# Fitting a minibinder to a methionine-rich helical surface

The target is a Bacteroidota protein annotated as a viral A-type inclusion protein, possibly just one domain of it. Its site is mostly helical, with methionines lying among acidic and other polar residues.

Target sequence: MTKGLRTSLLILMLTLFVSVSHSQESGEEPNKMISVMASHDEVMNDMPKLSKLINKLTTRANASYKKEKYELAIKNLKAANQSMVSWMENFSERFDADEMMKGKQLTEEKKKWLLEEEKKIALLKEEIDLSISQAERILNN

Starting binder, a helical design of 76 residues: MSEDFSPEERAILIGRFLRWYQFMSGQPPDSPSDSLLRQFEELLELMEDFADDPEVGEALTEGWELLAERRAAKAA

Predicted complex (target, then binder):
């Protein structure tokens, strides 16, 4: 039994594309949790890229006398990853798996929290995109 | 519960679970908080209803192992 690299990654990518494509097709009353979770899924798709970029930049920083530019990009990518971890921790404290996954009815208080979380995930997406864009520019010189 | 989902909704839930698993596996062992590990455990329990899907079944086995490993790492 191999415990190294998970071999289901390609199937993950296919399932993710289909999932994002079809989550908005429901003709019933829009549920804000559905849109927030779709935004979460989109952000999660970027996270392997953050890890890959950090590893590549770390290798370059360790080999280069010009390591400061690589270290800055690494710092920003790590900050974006931490922001995602922090968002998920806060979200997990506010919402249960049933509310996230099965459409469990939210109290009015939790509906207000969901509006807050929608704004936070949008800002997090921007932070992640900027960190990736900066890293890719630095890697291309 | 799984019988209440359309094929599209089922695919969304499975994809989300697999993304959570990949995210958790990519974090340093001490990075996920106890609350996040608890949420992942709840997700694993919920996804047992889809264990007849071979990809979900494999990910459940690996996910439970990951959860145990991360909890052991935090206890050390």
């Amino acid at each position: 039994m191999t415990k190294g690299l998970r071999t289901s990654l390609l199937i993950l990518m296919l399932t993710l594309f289909v999932s994002v494509s079809h989550s908005q097709e429901s003709g019933e009353e829009p549920n804000k949790m559905i849109s927030v979770m779709a935004s979460h899924d989109e952000v999660m798709n970027d996270m392997p890229k953050l890890s890959k970029l950090i590893n590549k930049l770390t290798t370059r920083a360790n080999a280069s006398y010009k390591k400061e530019k690589y270290e800055l990009a690494i710092k920003n990518l790590k900050a974006a990853n931490q922001s995602m971890v922090s968002w998920m921790e806060n979200f997990s404290e506010r919402f249960d798996a049933d509310e996230m996954m099965k459409g469990k009815q939210l109290t009015e208080e939790k509906k207000k929290w969901l509006l807050e979380e929608e704004k936070k995930i949008a800002l997090l997406k921007e932070e992640i995109d900027l960190s990736i864009s900066q890293a890719e520019r630095i890697l291309n010189n | 519960m799984s019988e209440d989902f359309s094929p599209e909704e089922r695919a969304i839930l499975i994809g989300r679970f697999l993304r959570w698993y990949q995210f958790m596996s990519g974090q340093p062992p001490d990075s996920p908080s106890d609350s996040l590990l608890r949420q992942f455990e709840e997700l694993l329990e919920l996804m047992e209803d889809f264990a007849d899907d071979p990809e979900v079944g494999e990910a459940l086995t690996e996910g439970w192992e990951l959860l145990a490993e991360r909890r052991a790492a935090k206890a050390a």

Nothing here is measured in a laboratory: all structures and binding effects are computed predictions. Each round alters the running best, and replacements carry forward only when predicted binding improves. Residues belong to the binder unless identified as the target's.

## The first two helices and target Met101

Problem 1. L43K puts lysine on helix 2, where Leu43 rests against target Met101. I12R and Y21F alter helix 1 residues with no lasting target contact. What happens?

Solution. Predicted binding is reduced, and the binder cannot be placed reliably. A charge beside a nonpolar methionine is a plausible cause, but the three replacements are not separated.

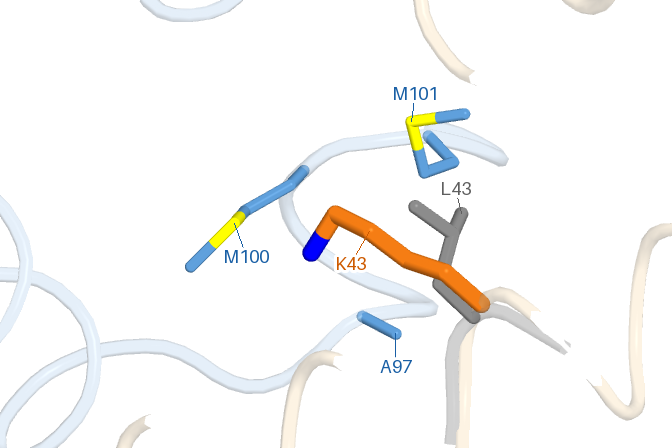
L43K near target Ala97, Met100 and Met101, with the old side chain gray, the new one orange and target residues blue. Each close-up shows one of several predicted models, with close polar atoms joined by dashes; the text goes by what most predictions agree on, which may be fewer bonds.

Problem 2. E8Q neutralizes Glu8, a helix 1 residue without a regular target partner. Does its charge matter?

Solution. Predicted binding is unchanged. Gln8 also stays free of the target, which probably explains the tolerance.

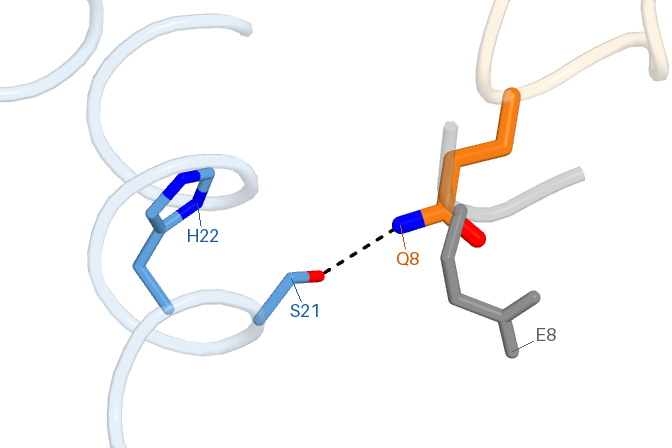
E8Q with target Ser21 and His22.

Problem 3. Arg16 on helix 1 lies against target Met37, Asp41 and Met101, forming a salt bridge with the aspartate. How does R16M fare?

Solution. The variant is predicted to bind more weakly, with no dependable placement. Methionine keeps a long nonpolar chain but cannot pair with an acid, suggesting that the charge matters.

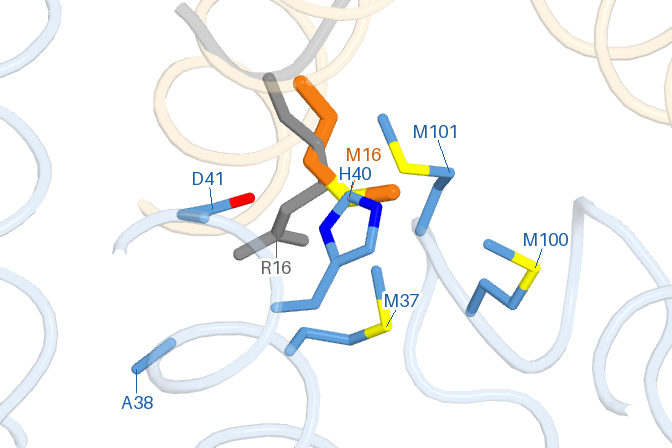
R16M laid onto the earlier pose, near target Met37, Asp41 and Met101.

## Helices 2 and 3

Problem 4. On helix 2, Arg38 grazes target Ser92, while Leu46 meets target Met101 and Lys102. Glu62 on helix 3 has no stable contact. What do R38E, L46F and E62D do together?

Solution. They reduce predicted binding and leave the pose uncertain. Phenylalanine may be too bulky, or Glu38 may be repelled by this acidic stretch of the target.

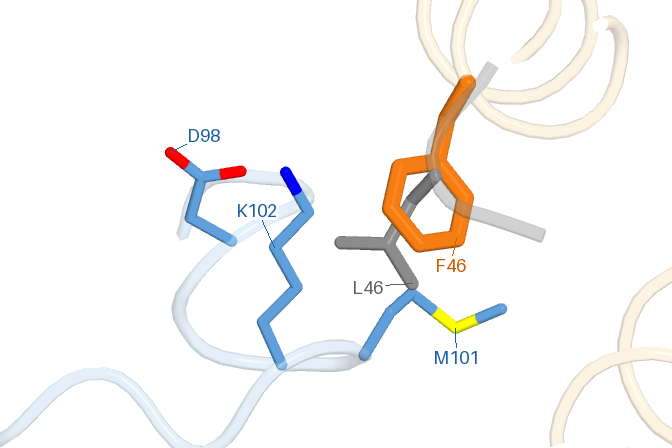
L46F beside target Asp98, Met101 and Lys102.

Problem 5. L46D alone puts an acid where leucine touches target Met101 and Lys102. How does that trade work out?

Solution. Weaker binding is predicted, and no trustworthy pose emerges. Aspartate could in principle pair with the lysine, but losing nonpolar contact and approaching target Asp98 probably cost more.

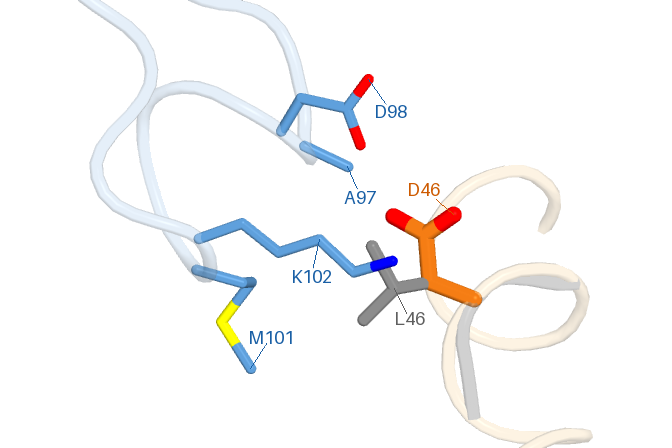
L46D laid onto the earlier pose, near target Ala97, Asp98, Met101 and Lys102.

Problem 6. E62D, now alone, shortens the helix 3 acid that lacks a target partner. What follows?

Solution. Predicted binding stays level. The pose shifts, but Asp62 remains out of contact. The loss in round 4 therefore more likely comes from R38E, L46F or both.

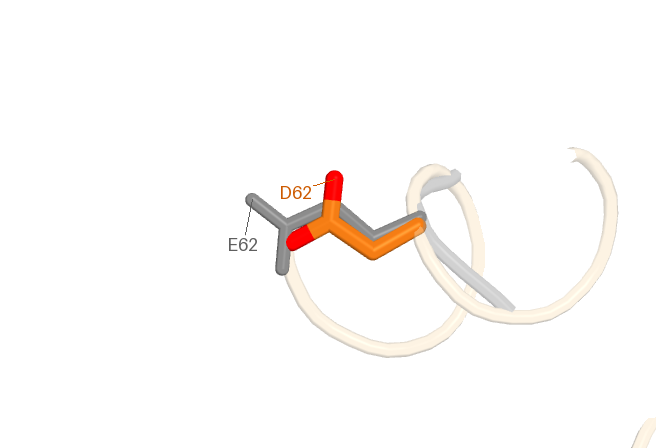
E62D with the old binder laid onto the new pose and no target residue close enough to draw.

Problem 7. L46I moves the branch point of the side chain touching target Met101 and Lys102. Does shape alone register?

Solution. Predicted binding is improved, and L46I enters the running best. Ile46 keeps both partners and adds target Ala97. Ser35 and the Leu36 backbone gain hydrogen bonds to target Ser92, while Trp20 loses its bond to target His40. Taken with the aspartate and phenylalanine variants, this suggests that a medium-sized, branched hydrophobe fits here.

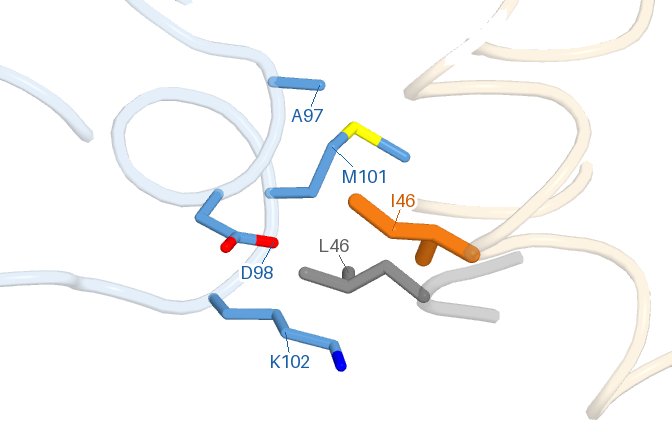
L46I among target Ala97, Asp98, Met101 and Lys102.

## Around target Met88, Met100 and Met101

Problem 8. Leu13 on helix 1 also leans on target Met101. What comes of the more flexible side chain in L13M?

Solution. Predicted binding is unchanged. Met13 holds the same partner, so either hydrophobe seems adequate. Gln39 picks up target Ala97, and the new hydrogen bonds to target Ser92 disappear, hinting that they contribute little.

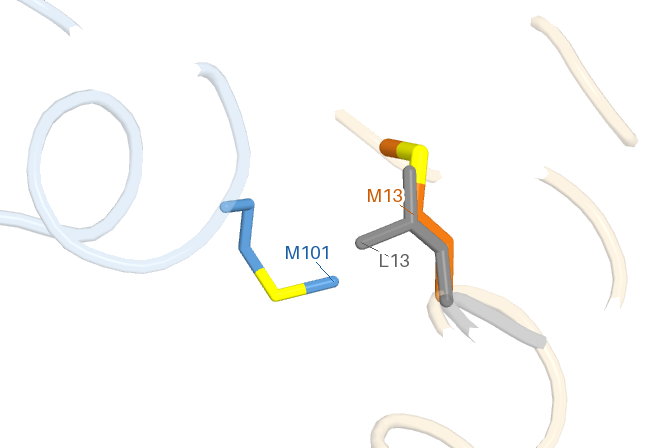
L13M beside target Met101, with the old binder laid onto the new pose.

Problem 9. Gln39 on helix 2 contacts target Ser92 and Met100 and hydrogen-bonds to the backbone of target Phe95. What does the smaller, nonpolar Q39V do?

Solution. This design is predicted to bind more tightly, so Q39V carries forward. Val39 gives up the hydrogen bond but keeps the other contacts. Ser35 settles against target Ser92, though it and Leu36 stop hydrogen-bonding to that residue. A compact hydrophobe may suit the neighboring methionine better than an amide that must shed water.

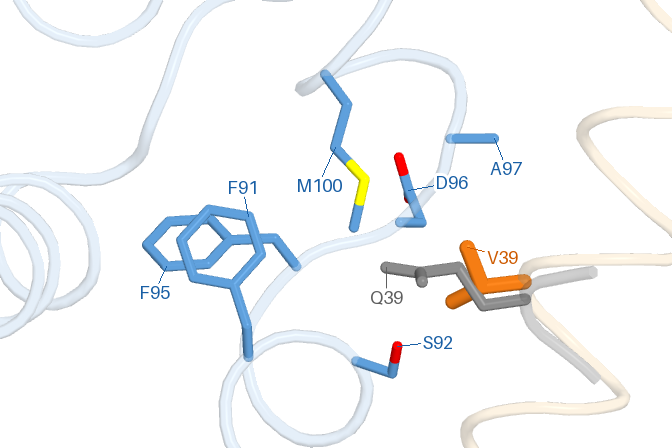
Q39V near target Ser92, Phe95 and Met100.

Problem 10. G15N, W20I and L43M arrive together. On helix 1, Gly15 has no persistent contact, and Trp20 touches target His40, Met88 and Met100. Leu43 meets target Met101. What is the net effect?

Solution. Predicted binding improves, and all three join the running best. Asn15 brushes target Asn45, Ile20 retains target His40 and Met88, and Met43 retains target Met101. Phe23 gains contact with target Met47, Asn81 and Met84, while Arg16 leaves target Met101 and Ser33 loses a hydrogen bond to target Glu89. A smaller residue at 20 may let Phe23 seat more fully, but no single replacement can take the credit.

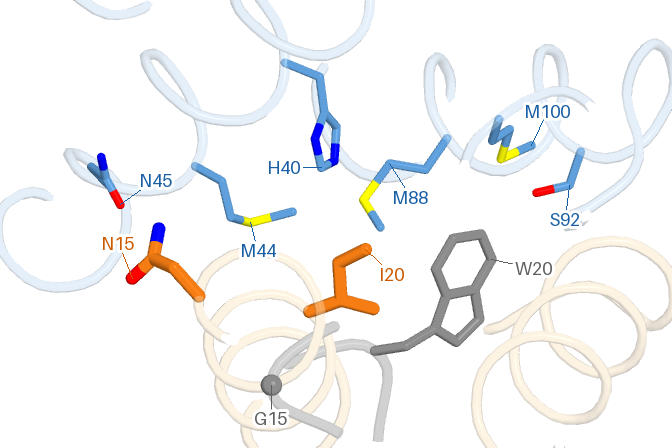
W20I and G15N near target His40, Asn45, Met88 and Met100.

## Helix 1 and the link to helix 2

Problem 11. E9G removes a helix 1 side chain that has no steady partner on the target. Is there an effect?

Solution. Predicted binding holds steady, and Gly9 likewise makes no lasting contact. Glycine can destabilize helices, but no such cost is apparent here.

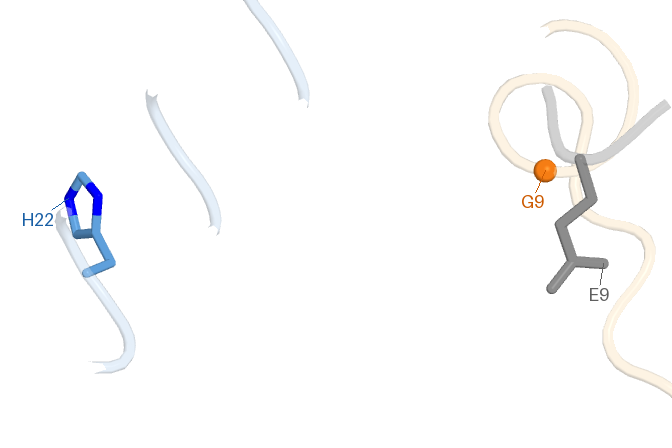
E9G with target His22.

Problem 12. I20W restores tryptophan where isoleucine touches target His40 and Met88, and Q22E alters a noncontacting glutamine. S35A replaces a serine that meets target Ser92 and Glu93 and hydrogen-bonds to the target Glu89 backbone. How does the set fare?

Solution. Predicted binding is about the same. Trp20 regains target Met100 and the hydrogen bond to target His40, Glu22 stays free, and Ala35 keeps only the packing. Ser33 recovers its bond to target Glu89, but Phe23 loses target Met47 and Asn81, and Gln27 loses its bond to that asparagine. Gains and losses may cancel.

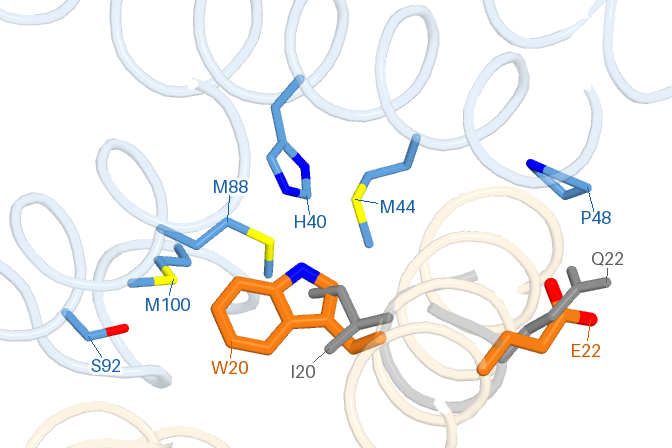
I20W and Q22E near target His40, Met44, Met88 and Met100.

Problem 13. Ile12 now just reaches target Asp41. What happens with the more polar I12T?

Solution. No change in binding is predicted. Thr12 skims the same aspartate, probably too lightly for its hydroxyl to matter.

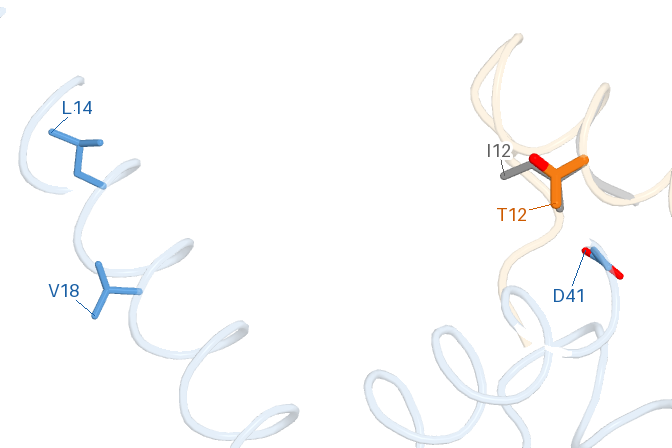
I12T with target Leu14, Val18 and Asp41.

Problem 14. I12F enlarges that marginal residue. F23V replaces a ring nestled among target Met44, Met47, Asn81, Met84, Val85 and Met88. S33M alters a loop serine that touches target Glu89 and bonds to it through its backbone. What results?

Solution. Predicted binding is greatly reduced, and the pose shifts. Val23 reaches only target Met44 and Met88, Met33 hardly meets target Glu89, and Phe12 finds target Leu14. Contacts also rearrange at Ile20, Gln27 and residues 34 to 36. Underfilling the methionine-rich pocket is the likeliest cause, although F23V is not tested alone.

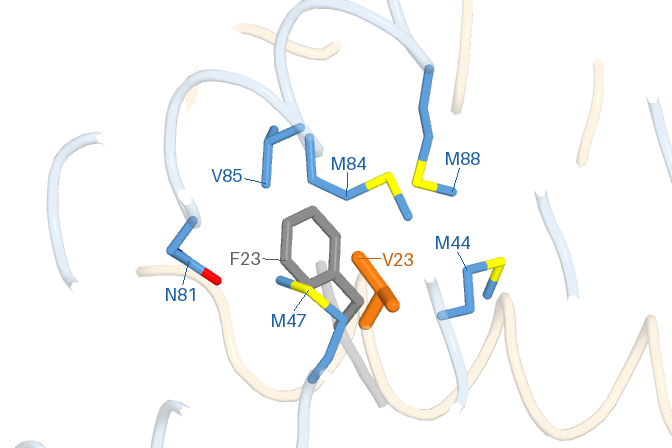
F23V among target Met44, Met47, Asn81, Met84, Val85 and Met88.

## Polar residues along helix 2

Problem 15. S35A, by itself, removes the hydroxyl bonded to the target Glu89 backbone. How much does that bond count?

Solution. Predicted binding is unchanged. Ala35 still lies against target Ser92 and Glu93, so a small side chain seems sufficient.

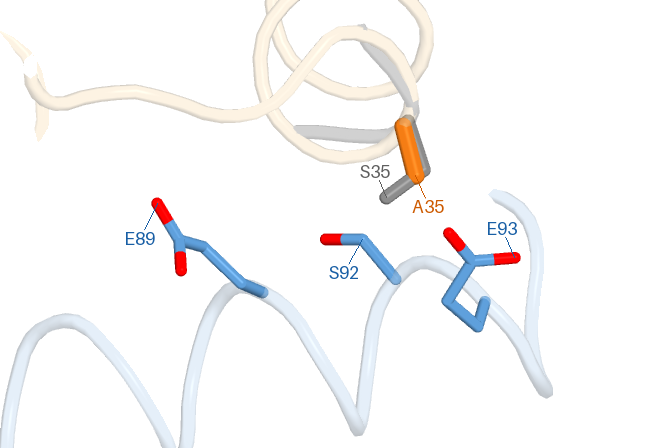
S35A beside target Glu89, Ser92 and Glu93.

Problem 16. Asp49 pairs with target Lys102 in the starting design but has no stable contact in the running best. What does D49I do?

Solution. The variant is predicted to bind more weakly. Ile49 finds no partner either, the binder's own Met47 gains contact with target Met101, and Phe23 loses target Asn81. These contacts do not clearly explain the result.

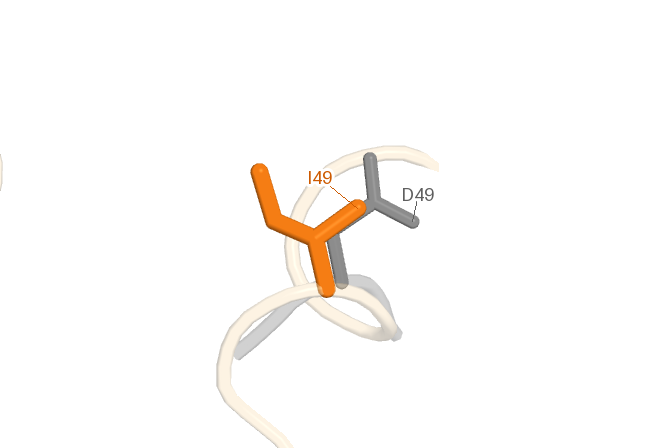
D49I, with no target residue near enough to draw.

Problem 17. Arg38 now forms a salt bridge with target Asp96 and a hydrogen bond to the target Ser92 backbone. How does the nonpolar R38L compare?

Solution. Predicted binding is reduced. Leu38 makes no lasting contact, Phe23 loses target Asn81, and Gln27 loses target Val85. A long, positive side chain appears to suit this acidic edge, consistent with the R38E variant in round 4.

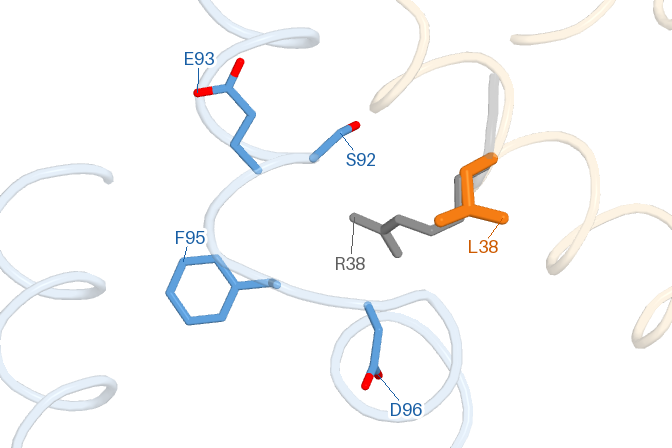
R38L near target Ser92, Glu93, Phe95 and Asp96.

## The whole interface

The overall best is the round 10 design, carrying G15N, W20I, Q39V, L43M and L46I. It is predicted to bind far more tightly than the start, with a confidently modelled interface.

Final sequence: MSEDFSPEERAILINRFLRIYQFMSGQPPDSPSDSLLRVFEEMLEIMEDFADDPEVGEALTEGWELLAERRAAKAA

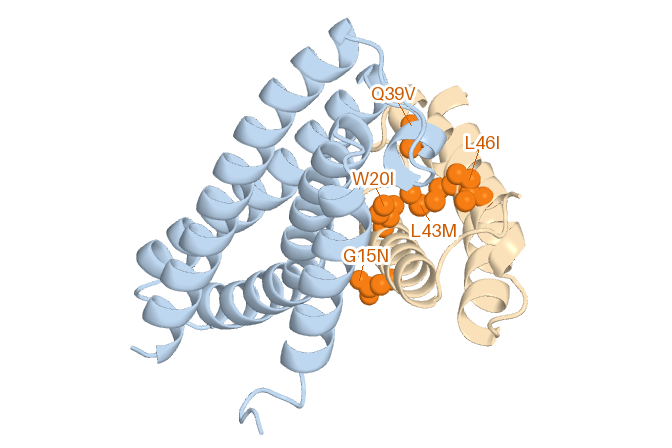
The final complex, with the target pale blue, the binder pale orange and side chains that differ from the start as orange spheres.

The predictions favor a nonpolar face matched to the target's methionines. A large aromatic at 23 appears to suit the pocket around target Met44, Met84 and Met88, with isoleucine or tryptophan beside it at 20. Leucine or methionine at 13 and 43 covers target Met101. The best-isolated gains come from compact, branched hydrophobes: Val39 against target Met100, and Ile46 against target Ala97, Met101 and Lys102.

Around that face, the predictions favor arginines at 16 and 38, paired with target Asp41 and Asp96, and accept serine or alanine at 35. They disfavor making either arginine nonpolar, placing an acid at 46, or replacing Asp49 with isoleucine. Less certainly, because these replacements come in groups, they also argue against a charge at 43, a bulky ring at 46 and a small side chain at 23.